The target is an orphan lipoprotein from Pseudoalteromonas ulvae, or possibly one domain of it. Its site spans a set of strands and their neighbouring loops.

Target sequence: MPRFIPLLSSLFILSACNATLTPEQQAEVEKLSACDKINALVKGYSNEFNGLKSQKVTNKYADIWQAKYQLVGDRCQISQFSGQQLAYQCQKGFNNQVDALENYKEAVAFTQACLSPDNWKMEQVSNGQSVRTNFHLENFPIISIHSGKTLAKMNNTWSTSFQVGAQPTSYAK

The starting design is a 76-residue, three-helix minibinder: NDKEEKLTAERFTFLFNQMVEDIAFDAGSDPKKLVKDLKKLAKQYEKAIKSSDNKNGVFEKLYEILLELIKKYENQ

In silico complex, binder last:
Amino acid sequence: MPRFIPLLSSLFILSACNATLTPEQQAEVEKLSACDKINALVKGYSNEFNGLKSQKVTNKYADIWQAKYQLVGDRCQISQFSGQQLAYQCQKGFNNQVDALENYKEAVAFTQACLSPDNWKMEQVSNGQSVRTNFHLENFPIISIHSGKTLAKMNNTWSTSFQVGAQPTSYAK
Amino acid sequence: NDKEEKLTAERFTFLFNQMVEDIAFDAGSDPKKLVKDLKKLAKQYEKAIKSSDNKNGVFEKLYEILLELIKKYENQ
Repeated sequence: MPRFIPLLSSLFILSACNATLTPEQQAEVEKLSACDKINALVKGYSNEFNGLKSQKVTNKYADIWQAKYQLVGDRCQISQFSGQQLAYQCQKGFNNQVDALENYKEAVAFTQACLSPDNWKMEQVSNGQSVRTNFHLENFPIISIHSGKTLAKMNNTWSTSFQVGAQPTSYAK
Repeated sequence: NDKEEKLTAERFTFLFNQMVEDIAFDAGSDPKKLVKDLKKLAKQYEKAIKSSDNKNGVFEKLYEILLELIKKYENQ
């Protein structure tokens, strides 16, 4: 058998070392499909995402971890605010609506392809320039994908987000 | 230390932005519902700030942004 396989492994390690993961851990993550990550997050929800969290930042208000897996953008986190349930969140910013919407459509597509064989229900809702797709299955966390204009910034900034777990509006109830 | 404080601010700002965007989506084009739900979130931040010995921390800054959003949309 050829001895060229080790060289390819080294290249992957170098390209992925921008997080707290070891090179071996990063290589393991790079082998995962989007669906592998989604299934792991869904399964992990019931056990506080054990094994899916890395570097932690905490204070009296909340615990926030960097997430080991990325599904939208390259900065994803798992957090708990003020006694709420843990949730996984990714977000990526864009300078325009078209690029944000394209990323949203990609995320909906790979999530739908992953979840439809297991009878997850899908609901899409639009409000003005914002769009959201929710995936529902009884006794499982809601998976929510959103694109829209960022409200908290004065500039016309657009984003796409991917969430597993409690919706932020549930903390208001 | 400055590095830890910057990381903390970035991560809490990320969480805050997501909460606000979800509230905005649920409100749709109804500014009264938007303001009502932003005020509910502001009460949670107020409680968190009162239980803290870290004045002018990240939650105080995010609370001020929230009050500015409430003021902006009350006039619509």

All structures and binding effects here are computed, not measured. Each variant is built on the template, the best design so far. Replacements are always in the binder, and residues with three-letter names are the target's unless marked otherwise.

## Position 8

Q: In helix 1, threonine 8 rests on Val57. Is the threonine 8 to phenylalanine variant worth synthesizing for tighter binding?

A: Likely yes: predicted binding improves, and it becomes the template. The ring reaches Val57, Thr58, Asn59, Ala62 and Ile64, probably burying more of this partly nonpolar patch.

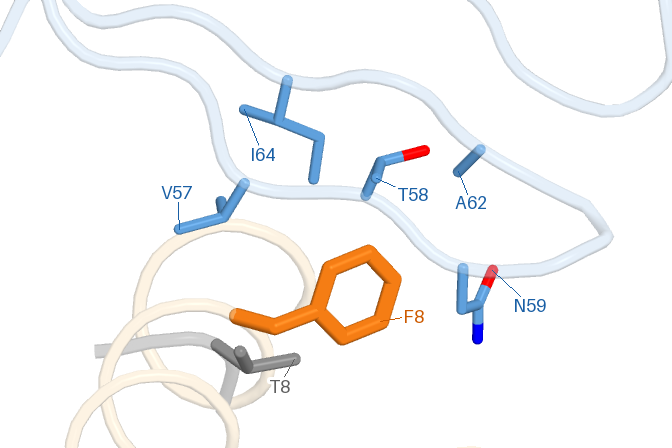
Threonine 8 (gray) to phenylalanine (orange), with target Val57, Asn59 and Ile64 in blue. Only one of the repeated predictions is pictured each time, with dashes for its possible hydrogen bonds; the text follows the consensus of the predictions, so the two can differ.

## Positions 16, 21 and 69

Q: Phenylalanine 16 grazes Ala152, glutamate 21 touches Thr150 and hydrogen-bonds to Leu151's backbone, and leucine 69 meets Leu151. Would phenylalanine 16 to glycine, glutamate 21 to serine and leucine 69 to isoleucine together gain or lose affinity?

A: They are predicted to lose a great deal, and no reliable bound arrangement emerges. Glycine may destabilize helix 1, but no single replacement can be blamed.

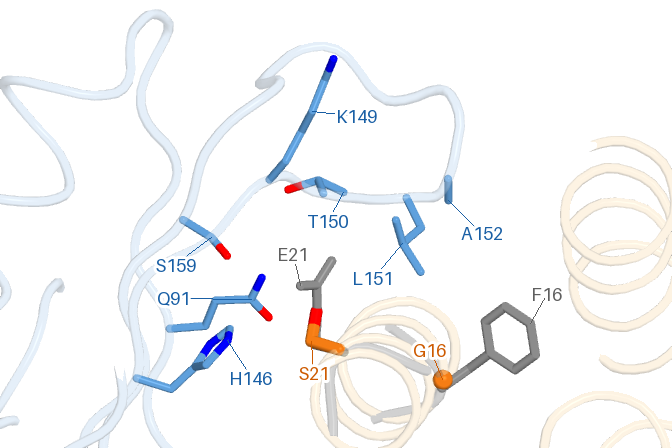
Glutamate 21 to serine and phenylalanine 16 to glycine, with Thr150, Leu151 and Ala152.

## Positions 11, 59 and 69

Q: Arginine 11 hydrogen-bonds to Gln55 and lies across Val57, Ile64 and Gln66; phenylalanine 59 touches Tyr61, and leucine 69 touches Leu151. Would combining arginine 11 to serine, phenylalanine 59 to glutamine and leucine 69 to tyrosine be a gain or a loss?

A: A large predicted loss. Serine bonds to Gln66 and Arg75, and tyrosine to Leu151's backbone, but these apparently cannot offset lost contact with Gln55 and reduced packing at Tyr61.

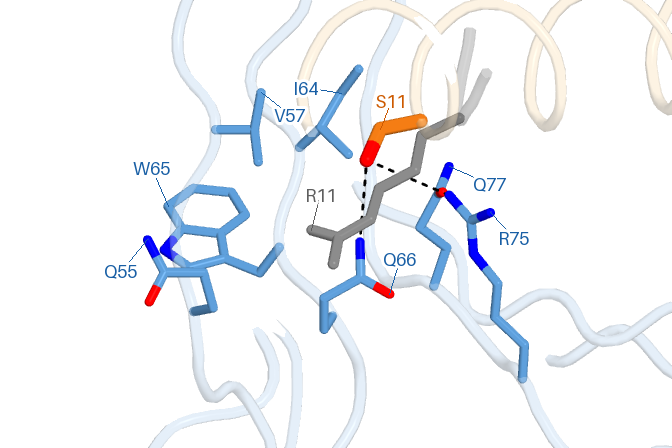
Arginine 11 to serine, with Gln55, Gln66 and Arg75.

## Position 11

Q: Is arginine 11 to leucine alone, replacing Gln55's hydrogen-bond partner, harmful or helpful?

A: Harmful, the prediction says. Leucine still covers Val57, Ile64 and Gln66 but cannot bond to Gln55, which may matter in this template.

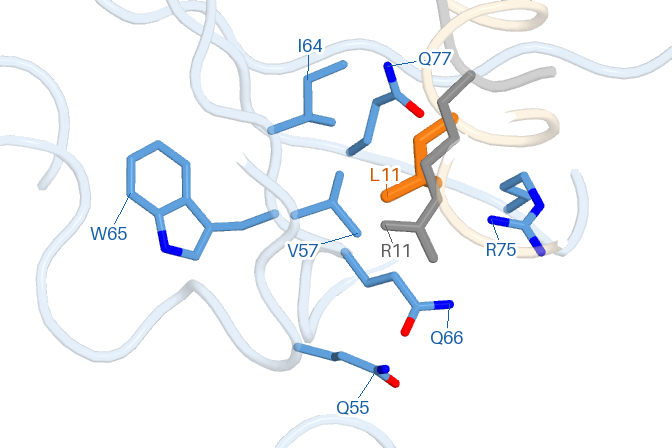
Arginine 11 to leucine, with Gln55, Val57 and Ile64.

## Positions 8, 44 and 48

Q: Phenylalanine 8 covers the Val57 patch; in helix 2, glutamine 44 brushes Ala172 and alanine 48 meets Tyr61. Does combining phenylalanine 8 to threonine, glutamine 44 to arginine and alanine 48 to glycine outperform the template?

A: No, it is predicted to underperform. Arginine reaches Tyr171 and glycine's backbone bonds to Tyr61, but threonine hardly reaches Val57. Losing the ring probably contributes, given its earlier benefit alone.

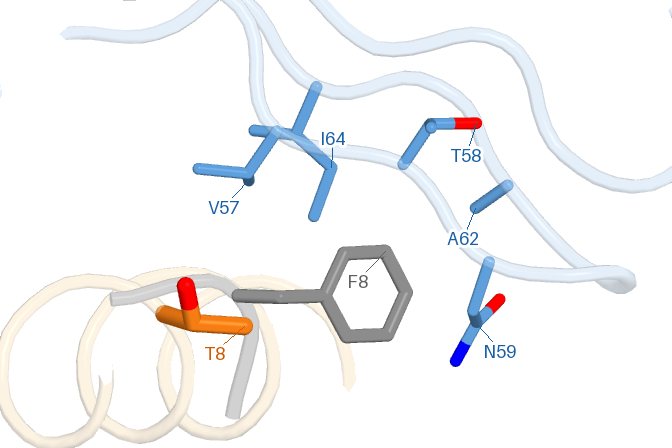
Phenylalanine 8 to threonine, with Val57, Asn59 and Ile64.

## Position 34

Q: Leucine 34, in helix 2, sits against Leu151. Is leucine 34 to serine worth synthesizing?

A: No, it is predicted to bind far worse. Serine makes no lasting target contact, and the binder's distant bonds to Gln55 disappear. Leucine may both enclose Leu151 and support the helical bundle.

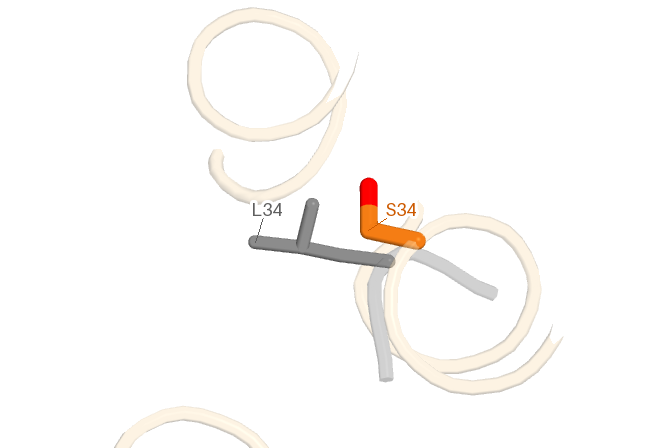
Leucine 34 to serine, with the old binder laid onto the new pose.

## Position 12

Q: Phenylalanine 12 contacts Ala62, Ile64 and Phe81. Is phenylalanine 12 to valine likely to gain or lose affinity?

A: It is expected to lose affinity. Valine only skims Ile64 and seems too short to fill this hydrophobic patch.

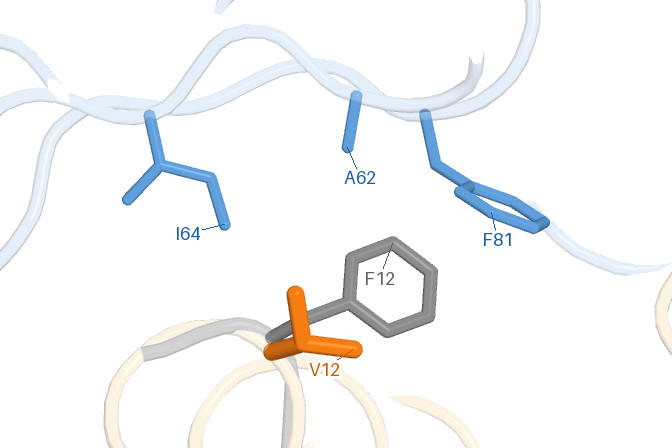
Phenylalanine 12 to valine, with Ala62, Ile64 and Phe81.

## Position 16

Q: Would phenylalanine 16 to methionine, where the ring just grazes Ala152, be a gain or a loss?

A: A computed loss. Methionine has no steady target partner. So little direct contact hardly explains the result; the ring may instead brace the binder's fold.

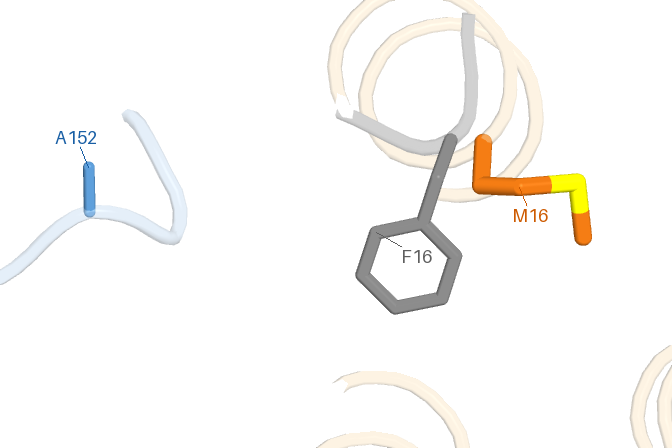
Phenylalanine 16 to methionine, with Ala152.

## Position 25

Q: Phenylalanine 25, late in helix 1, nestles among Val125, Asn127, Ser130, Val131, Arg132 and His146. Is phenylalanine 25 to histidine harmful or helpful?

A: Neither, by prediction, so the template stays. Histidine keeps most of these neighbours and hydrogen-bonds to Ser130, perhaps compensating for lost packing on Val125.

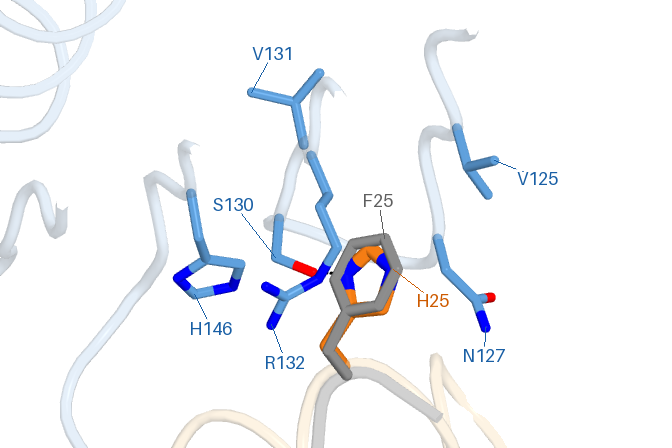
Phenylalanine 25 to histidine, with Val125, Ser130 and Arg132.

## Positions 21, 48 and 51

Q: Glutamate 21 contacts Thr150 and Leu151, alanine 48 touches Tyr61, and serine 51 bonds to Lys60 and Tyr61. Does combining glutamate 21 to leucine, alanine 48 to isoleucine and serine 51 to tyrosine outperform the template?

A: No, they are predicted to perform alike. Leucine meets His146 and isoleucine adds Phe81, while tyrosine only brushes Lys60 and Tyr61. New packing may balance lost hydrogen bonds.

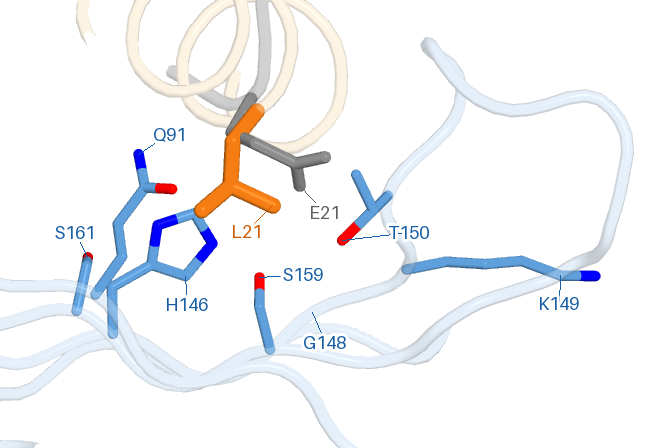
Glutamate 21 to leucine, with His146 and Thr150.

## Position 19

Q: Methionine 19 leans on Phe81. Is methionine 19 to glutamate worth synthesizing?

A: Probably not; predicted binding looks unchanged. Glutamate contacts Thr169 and Ser170, bonding to the latter's backbone, in what seems an even trade of nonpolar for polar contact.

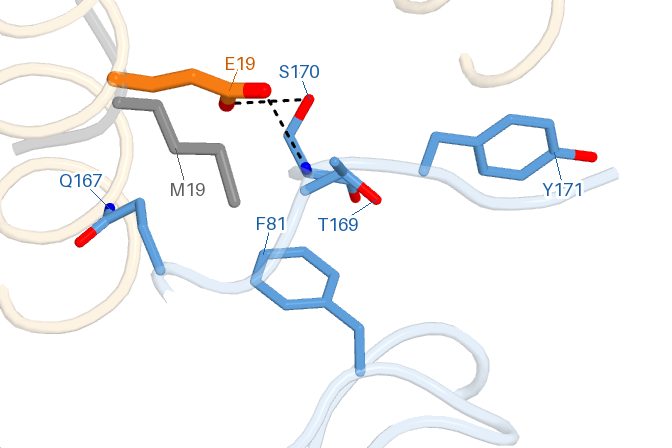
Methionine 19 to glutamate, with Phe81, Thr169 and Ser170.

## Position 25 again

Q: Is phenylalanine 25 to tyrosine, in the pocket lined by Val125, Arg132 and His146, likely to gain or lose affinity?

A: It is predicted to lose affinity. Tyrosine keeps Arg132 and bonds to Asn134 but gives up the other pocket contacts. Since histidine is tolerated, added length is a likelier problem than polarity.

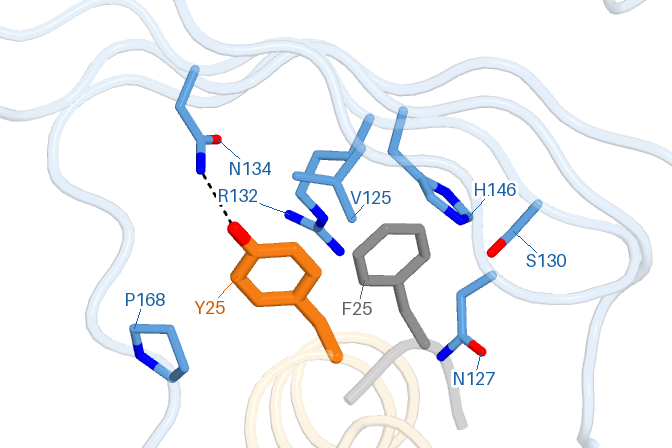
Phenylalanine 25 to tyrosine, with Arg132, Asn134 and His146.

## Position 18

Q: Glutamine 18 touches Gln89 and hydrogen-bonds to Gln91. Would glutamine 18 to methionine be a gain or a loss?

A: Neither one, as modelled. Methionine lies against Gln89 and Gln163, and this packing may repay the missing bond.

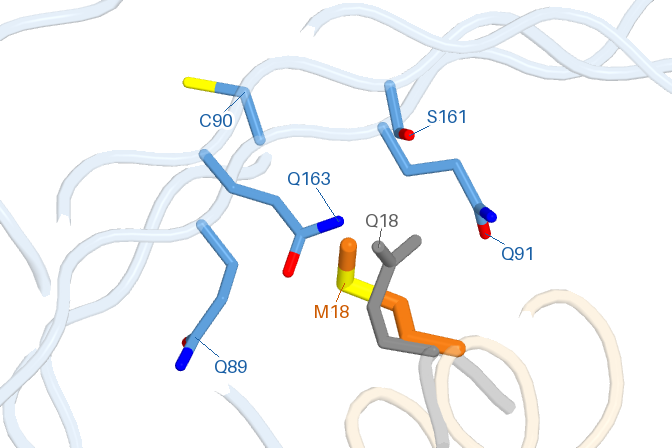
Glutamine 18 to methionine, with Gln89, Gln91 and Gln163.

## Position 15

Q: Leucine 15 sits loosely beside Gln77, Ser79, Phe81 and Gln89. Is leucine 15 to serine harmful or helpful?

A: Helpful, by prediction, and this becomes the template. Serine hydrogen-bonds to Gln77 and touches Phe81, while binder Glu21 gains a bond to Gln91. A small hydroxyl group probably suits these mostly polar surroundings.

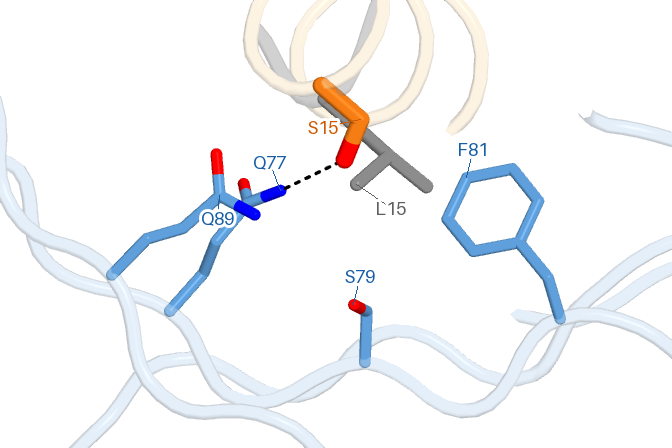
Leucine 15 to serine, with Gln77 and Phe81.

## Position 41

Q: Leucine 41, in helix 2, scarcely reaches Thr169. Does leucine 41 to phenylalanine outperform the template?

A: No, it is predicted to underperform. The ring reaches Tyr171, but binder Glu21 loses contact with His146 and its bond to Thr150. The added bulk may shift how the binder sits.

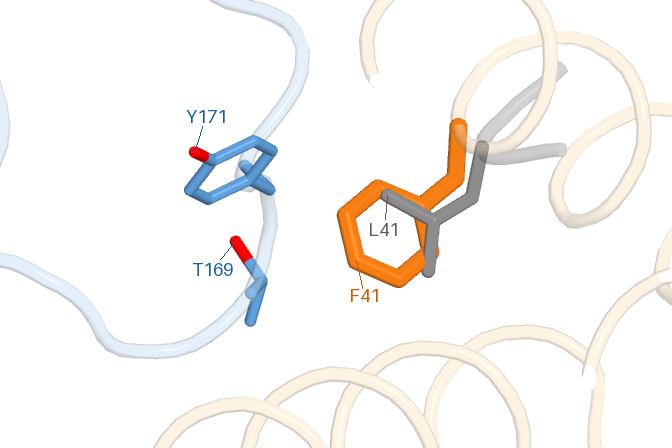
Leucine 41 to phenylalanine, with Thr169 and Tyr171.

## Positions 11, 18 and 48

Q: Arginine 11 now bonds to Gln55 and Ile64's backbone, glutamine 18 bonds to Ser161 and Gln163, and alanine 48 touches Tyr171. Is a variant with arginine 11 to leucine, glutamine 18 to methionine and alanine 48 to glycine worth synthesizing?

A: Likely yes: predicted binding improves, and all three enter the template. Leucine covers Val57, Ile64 and Gln66; methionine spans Gln89, Gln91 and Ser161; glycine makes only faint contacts. Binder Leu7 gains packing while binder Phe8 loses some.

On the earlier template, the leucine alone was predicted to hurt and the methionine was neutral. The benefit may therefore depend on the combination, or on binder Ser15.

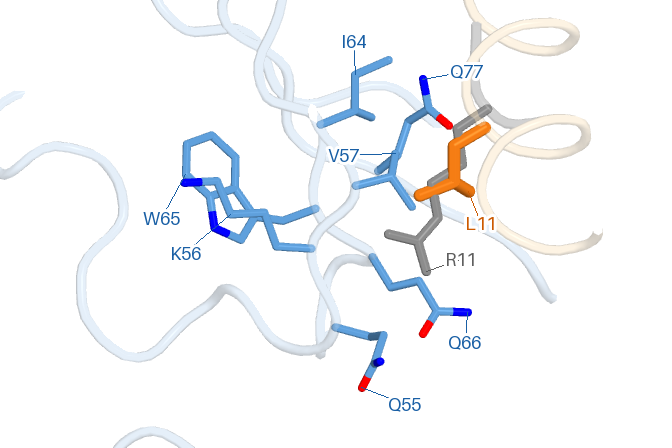
Arginine 11 to leucine, with Val57, Ile64 and Gln66.

## Position 28

Q: Glycine 28, in a loop, lightly touches Asn127 and Gly128. Is glycine 28 to histidine likely to gain or lose affinity?

A: It is expected to lose affinity. Histidine packs against Asn127 and bonds to it, so local contacts do not explain the loss. The loop may need glycine's backbone freedom.

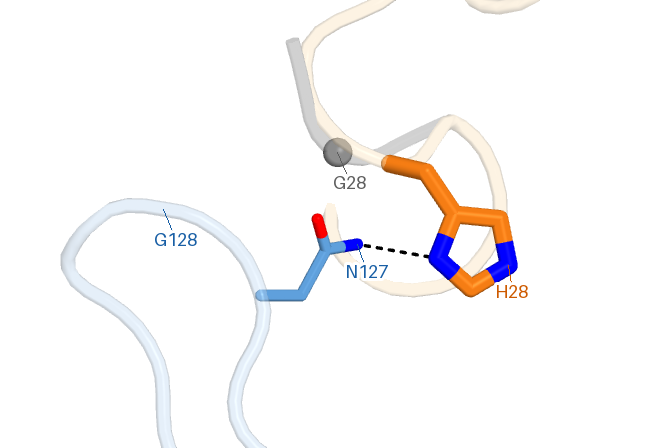
Glycine 28 to histidine, with Asn127 and Gly128.

## Position 14

Q: Phenylalanine 14 lies across Gln77, Gln89, Cys90 and Gln91. Would phenylalanine 14 to valine be a gain or a loss?

A: A predicted loss. Valine retains only Gln77, suggesting that even this polar surface rewards a broad, flat ring.

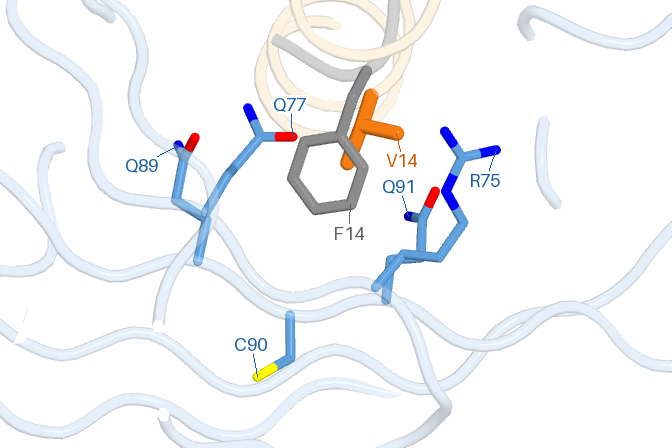
Phenylalanine 14 to valine, with Gln77, Gln89 and Gln91.

## What the predictions favor

The best design carries threonine 8 to phenylalanine, arginine 11 to leucine, leucine 15 to serine, glutamine 18 to methionine and alanine 48 to glycine. It is predicted to bind far better than the start, with a confidently modelled interface.

Final sequence: NDKEEKLFAELFTFSFNMMVEDIAFDAGSDPKKLVKDLKKLAKQYEKGIKSSDNKNGVFEKLYEILLELIKKYENQ

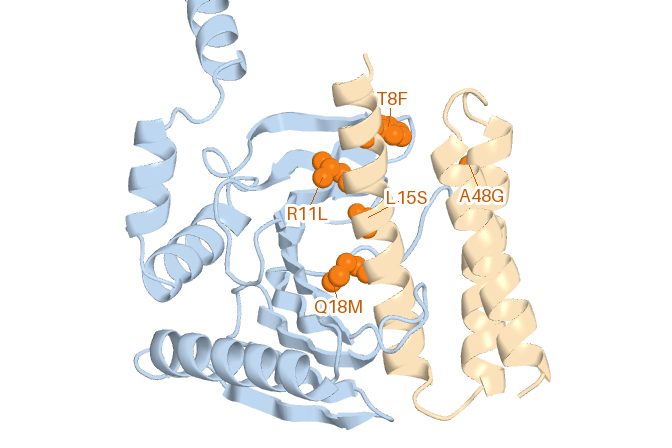
The final complex, with the target pale blue, the binder pale orange and changed side chains as orange spheres.

Helix 1 carries most of the interface. The predictions favor phenylalanine at binder positions 8 and 12 near Val57 and Ile64, and at 14 over the glutamine-rich strands. They prefer a small polar side chain at 15 and a compact ring, phenylalanine or histidine, at 25. Leucine is favored at 34, beside Leu151. Binder Glu10 and Asp22 form salt bridges to target Arg75 and Arg132, though neither is tested by replacement.

Binder positions 18 and 19 tolerate both polar and nonpolar side chains, while leucine 11, methionine 18 and glycine 48 are supported only as a set. The predictions discourage shrinking the rings at 8, 12, 14 or 16, placing serine at 34 or tyrosine at 25, and adding bulk at 28 or 41, even when it creates a new contact.